Side-chain swaps in a minibinder against a Vibrio HU family DNA-binding protein

The target, an HU family DNA-binding protein from Vibrio, or possibly one domain of it: MAVYNIRYLDKEKETIKSETVYMRSLGVAKASATTQATENTFKIEISDVVDKLLAFRYATGKWDEELIKTEKGNEMNRKELVDQIAEKADINKKEADAALKAIIDGITTTLADG

The starting design, a minibinder of 73 residues: SSPALKEILYSFLDNRFENVSLKKREKALEDAIQDLSEVIEEVRDNPRARERLQEMRDILIDYRAEVIAAMQQ

Backbone model:
Amino acid sequence: MAVYNIRYLDKEKETIKSETVYMRSLGVAKASATTQATENTFKIEISDVVDKLLAFRYATGKWDEELIKTEKGNEMNRKELVDQIAEKADINKKEADAALKAIIDGITTTLADG
Amino acid sequence: SSPALKEILYSFLDNRFENVSLKKREKALEDAIQDLSEVIEEVRDNPRARERLQEMRDILIDYRAEVIAAMQQ
């Protein structure tokens, strides 16, 4: 069980509503946010109790998870991180995605074992 | 190995391990290294890709070594 802060933003990036929920997992929080989104919701952001961004999605998109913060405070999602890895490692995006997925899956499984 | 690649992977790992104990970080890195090794074996017919992915794995190994060193303090 954990506390999640959920923000619903319009296309002008203004908060339509926000809520604080106590839920079993991030996956449950994502499902709740999807159900609770209003018709004018453009983006949903889910943060932890200290407002660290955990996941976001656009109204028409899939959930993405914030994976890295830059010095400018910008968040980098999985697709952006794959692009950066592909560029810095000089490999194609398919290879970078497979590598990042393997790393994330290994970490996620271990951290889930509590 | 590219210093820019190391920097981005370290930043990713630092963010992912926020509020995670050193012991759990070490175990998670062991598992991530193993999973990445399996990806490397799947591309063995592409020597360039294999070499680049081995560099990524070496960066994870370096990160794990730093975690182990911190546990000994």

The site is mostly helical. The binder's three helices cover a nonpolar surface that includes target Ile85, Ala99, Ile103, Ile107 and Leu111, bordered by polar residues such as target Lys88, Asp90, Glu95 and Thr110. All structures and binding effects here are computed estimates that experiments would have to confirm. Each mutant is made from the running best and compared with it.

1. What happens with Ala28Leu, where the helix 2 alanine rests against target Ile107 and Thr110? Predicted affinity decreases sharply, and the starting design stays. No reliable bound arrangement emerges, which suggests that the space holding a methyl group cannot take leucine's branched chain.

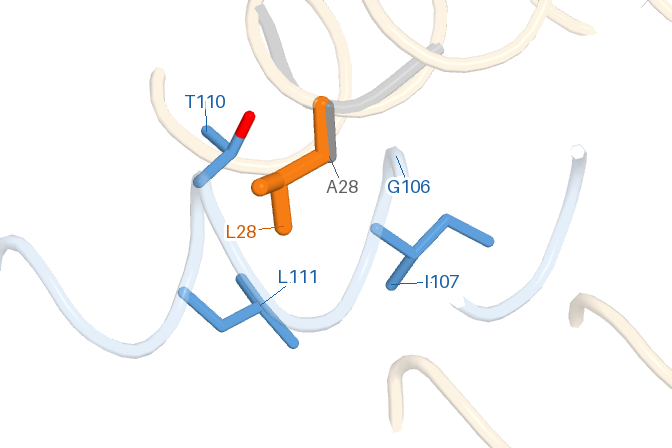
Ala28Leu is overlaid on the earlier pose near target Ile107 and Thr110, with the old side chain gray, the new one orange and target residues blue. These views use one predicted model apiece and draw its polar contacts as dashes; the discussion ignores those that don't recur across predictions.

2. How does Leu53Lys fare, replacing a helix 3 leucine that only grazes target Ile91, Glu95 and Ala99? The score is about level, so leucine stays. The lysine lies against target Glu95 and Ala99, binder Lys24 gains a hydrogen bond to the backbone of target Thr110, and binder Arg52 meets target Ala89. These added contacts bring no clear advantage.

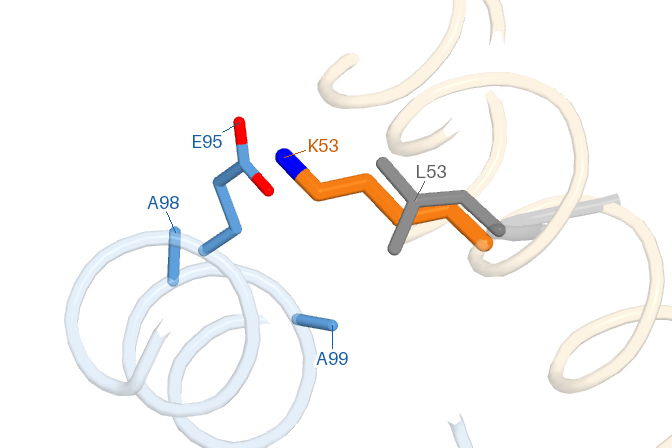
Leu53Lys is shown in the new pose beside target Glu95, Ala98 and Ala99.

3. What does Arg16Ala do, shortening a helix 1 side chain that lies against target Ile107? This mutant is inferior by the score and is dropped. Alanine loses that contact and merely brushes target Leu111, although binder Arg52 picks up target Ala89. The arginine's long hydrocarbon stem probably supplies useful cover for the isoleucine.

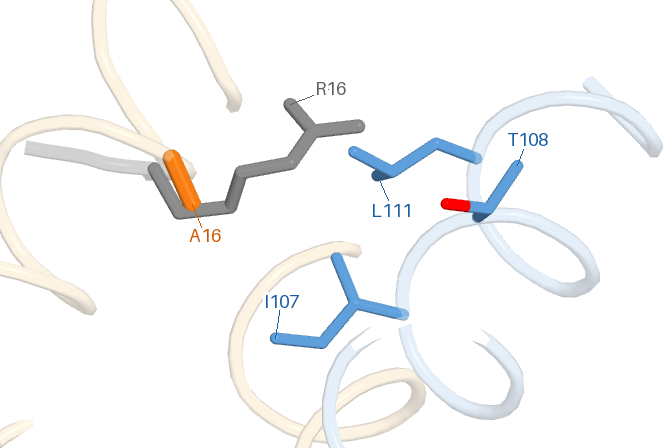
Arg16Ala is shown with target Ile107, Thr108 and Leu111.

4. In helix 3, binder Met56 nestles against target Ile85 and Ala99, so what follows from Met56Phe? Predicted affinity decreases greatly, and methionine is retained. The mutant cannot be placed on the target with confidence. Both residues are nonpolar, so shape is the likely problem: a flexible methionine can bend into a space that excludes a rigid ring.

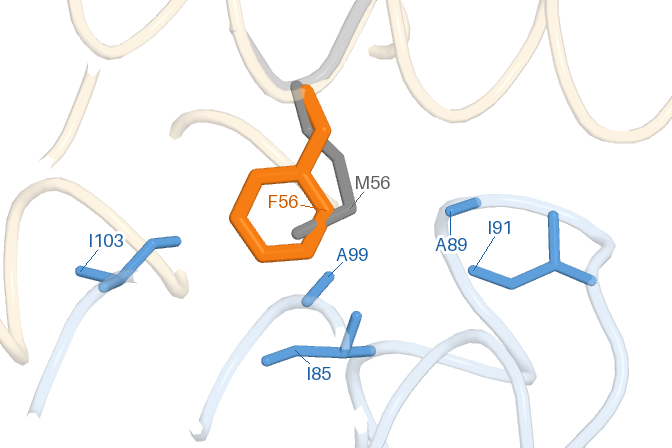
Met56Phe is overlaid on the earlier pose among target Ile85, Ile91, Ala99 and Ile103.

5. What is the effect of Leu5Pro, at a helix 1 leucine touching target Lys88 and Ala89? By the score it is far inferior, and it is discarded. The complex has no dependable predicted structure. Proline lacks the backbone hydrogen used in helical bonding, so it may distort the helix as well as remove the leucine's packing.

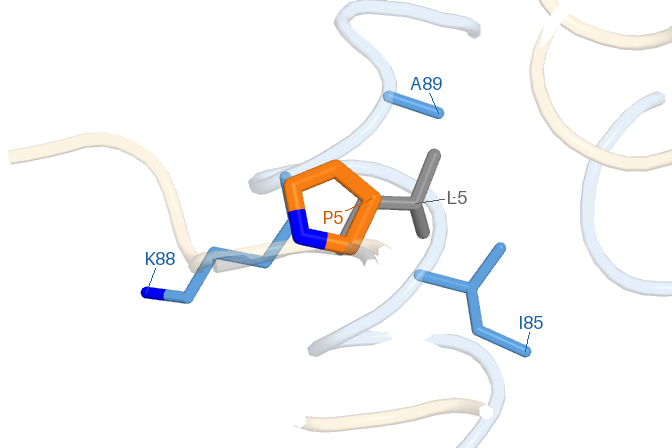
Leu5Pro is overlaid on the earlier pose beside target Ile85, Lys88 and Ala89.

6. How about Leu13Glu, where the helix 1 leucine makes only glancing contact with target Ile107? A large decrease in predicted affinity follows, and leucine remains. No convincing binding mode is found. Such a faint contact hardly explains the loss, but the leucine may support the binder's own core, where a charge would be costly to bury.

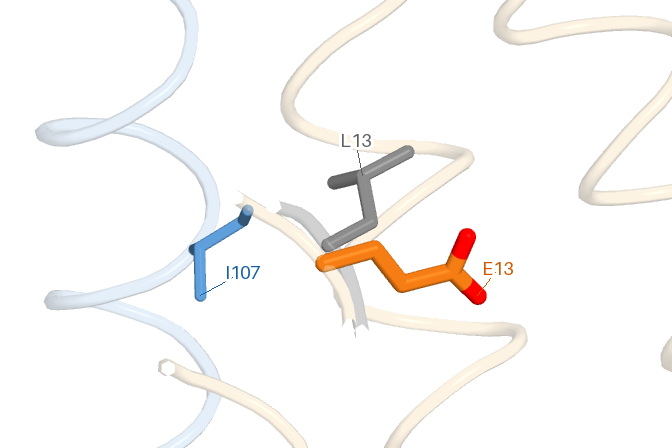
Leu13Glu is overlaid on the earlier pose near target Ile107.

7. What comes of Lys24Met, at a helix 2 lysine that touches target Gly114? Predicted affinity increases, and this mutant becomes the running best. Methionine keeps that contact and adds target Thr110 and Leu111, while binder Arg52 settles against target Asp90. An uncharged, flexible chain plausibly suits the leucine and the threonine's methyl group better than lysine does.

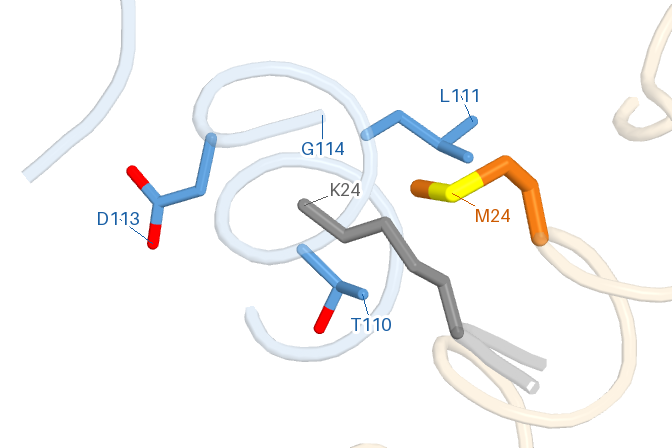
Lys24Met is shown with target Thr110, Leu111 and Gly114.

8. With binder Arg16 now forming a salt bridge to target Asp48 as well as touching target Ile107, what does Arg16Asn do? It is inferior by the score, so arginine stays. Asparagine loses both interactions and only skims target Leu111. The binder shifts, its Asn46 and Ala49 engaging target Glu95 while its Arg52 loses packing against target Asp90. Like alanine, asparagine seems too short to cover the isoleucine.

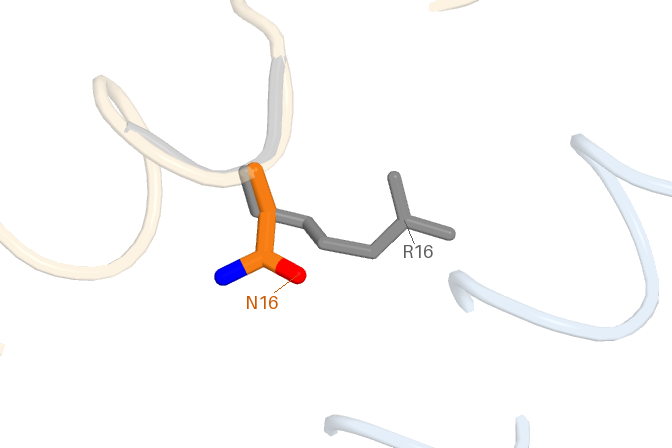
Arg16Asn is shown in the new pose, with no target residue close enough to draw.

9. How does Ala49Val turn out, enlarging a helix 3 alanine that just reaches target Ile91 and Glu95? The mutant is superior by the score, and Val49 joins Met24 in the running best. Valine sits more fully against target Glu95, while packing fades between binder Lys27 and target Thr110, binder Val39 and target Ala98, and binder Arg52 and target Asp90. Filling space beside the glutamate's stem may outweigh those losses.

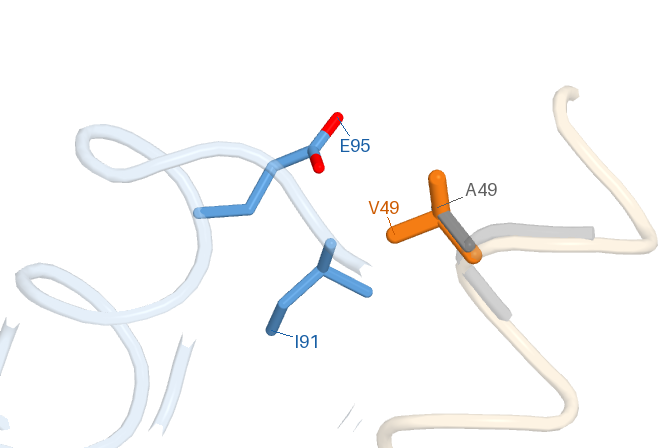
Ala49Val is shown beside target Ile91 and Glu95.

10. What about Asn15Asp, where the helix 1 asparagine hydrogen-bonds to the backbone of target Leu67 and, through its own backbone, to target Lys52? Predicted affinity decreases, and the swap is left behind. Aspartate holds no lasting contact. Binder Leu5 and Ile8 gain packing, but binder Phe12 loses target Ile68 and binder Arg16 loses target Ile107. A likely cause is that asparagine's side chain can donate a hydrogen bond to a backbone carbonyl, whereas aspartate's cannot.

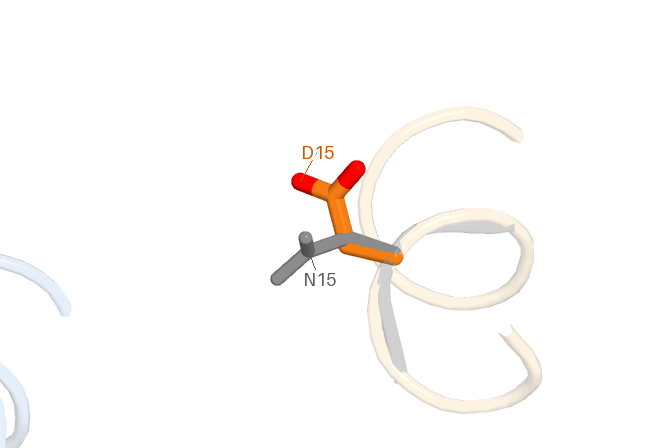
Asn15Asp is shown in the new pose, with no target residue near enough to appear.

11. Does Glu18Pro matter, at a binder loop residue with no persistent target contact? The score ranks it inferior, and glutamate is kept. Proline meets target Lys62, the binder moves, and its Phe12 parts from target Ile68. Proline's restricted backbone may reshape the loop and alter how the neighbouring helices sit.

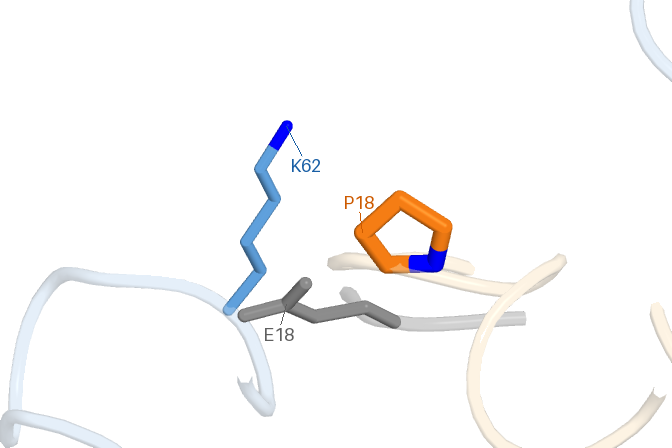
Glu18Pro is shown in the new pose with target Lys62.

12. What results from Arg16Met, with the arginine resting on target Ile107? Predicted affinity is essentially unchanged, and the running best keeps arginine. Methionine preserves the contact as the binder shifts, with binder Ile8 gaining target Gln84 and Lys88 and binder Phe12 losing target Ile68. Taken with the alanine and asparagine mutants, this suggests that nonpolar reach matters more here than charge.

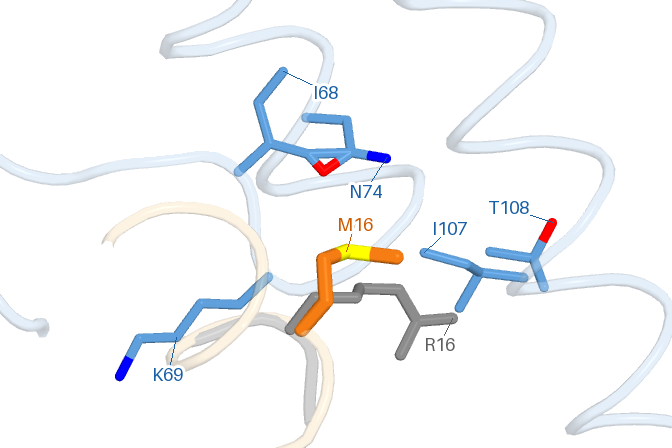
Arg16Met is shown in the new pose with target Ile68, Ile107 and Thr108.

13. How does the design respond to Ala32Leu, at a helix 2 alanine facing target Ile103? It is far inferior by the score, and alanine stays. The prediction yields no trustworthy complex. As at binder position 28, the helices probably approach too closely to admit leucine.

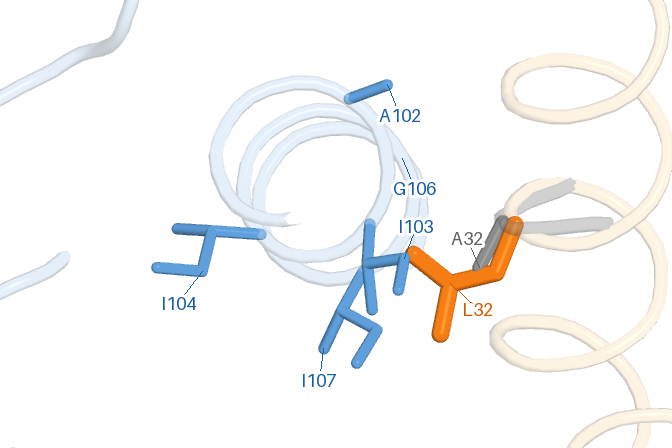
Ala32Leu is overlaid on the earlier pose near target Ile103, Gly106 and Ile107.

14. What does the charge reversal Asp31Arg bring, where the helix 2 aspartate touches target Gly106 and hydrogen-bonds to target Thr110? Predicted affinity increases, and the swap enters the running best. Arginine stays against the glycine without the threonine bond. Binder Asp35 also loses its bond to the backbone of target Gly106, while binder Ile8 gains target Lys88. The contacts do not readily explain the gain, though a positive charge might suit acidic target residues such as Asp105.

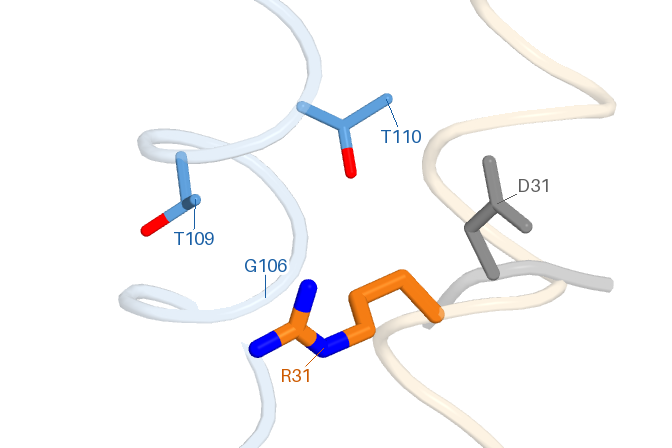
Asp31Arg is shown with target Gly106, Thr109 and Thr110.

15. What happens when Asp35Asn neutralizes a helix 2 residue lying against target Ala102? The score hardly moves, so aspartate remains. Asparagine keeps the packing and adds a hydrogen bond to that alanine's backbone. The new bond may do little more than replace one with water.

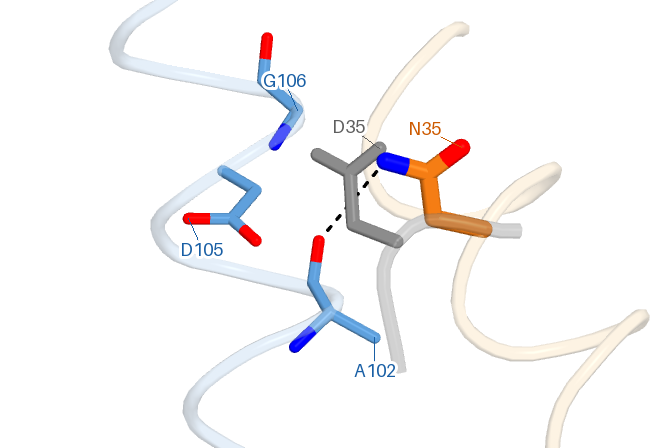
Asp35Asn is shown beside target Ala102, Asp105 and Gly106.

16. How does Ser2Asn fare, at a serine just before helix 1 that lightly brushes target Lys88? Predicted affinity stays about the same, and the swap is not adopted. Asparagine hydrogen-bonds to that lysine's backbone, but a bond from a presumably mobile chain end may be worth little.

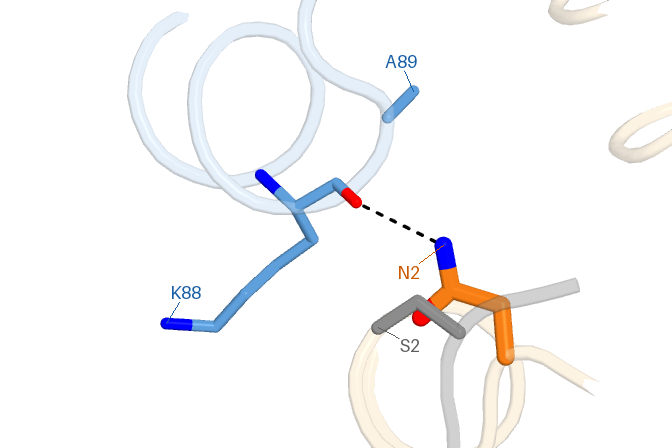
Ser2Asn is shown in the new pose with target Lys88 and Ala89.

The overall best design is Lys24Met/Asp31Arg/Ala49Val, which is far superior to the start by the score and has a confidently predicted interface.

Its sequence: SSPALKEILYSFLDNRFENVSLKMREKALERAIQDLSEVIEEVRDNPRVRERLQEMRDILIDYRAEVIAAMQQ

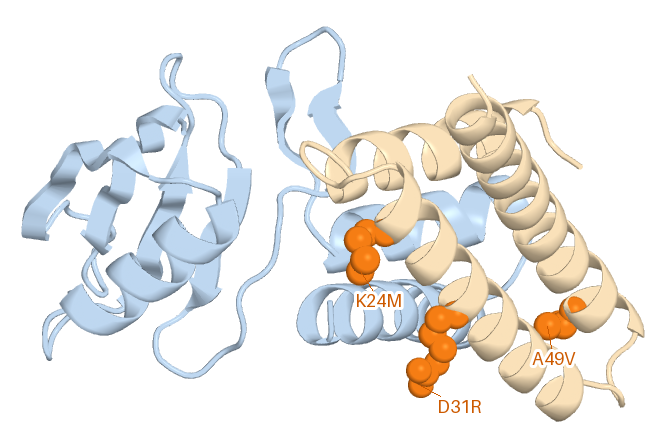
The whole final complex has the target in pale blue and the binder in pale orange, with the Lys24Met/Asp31Arg/Ala49Val side chains as orange spheres.

What does this target want from a binder? The predictions favor a closely fitted nonpolar face. On helix 1, binder Leu5 lies against target Lys88 and Ala89, and binder Phe12, never itself swapped, covers target Leu81, Leu100 and Ile104. Binder position 16 does best with a long chain, arginine or methionine, that reaches target Ile107. On helix 2, the preference is for methionine at 24, beside target Thr110 and Leu111, and small alanines at 28 and 32. On helix 3, it is for valine at 49 and flexible methionine at 56.

Around that face, the predictions favor binder Asn15, which can bond to the target backbone, and arginine over aspartate at binder position 31. Binder Arg48 and Arg52 form modelled salt bridges to target Asp90, though no swap tests them. Added contacts at binder positions 2, 35 and 53 make little difference. The choices that the predictions disfavor in the binder are leucine at 28 or 32, phenylalanine at 56, short side chains at 16, negative charge at 13 or 15, and proline at 5 or 18.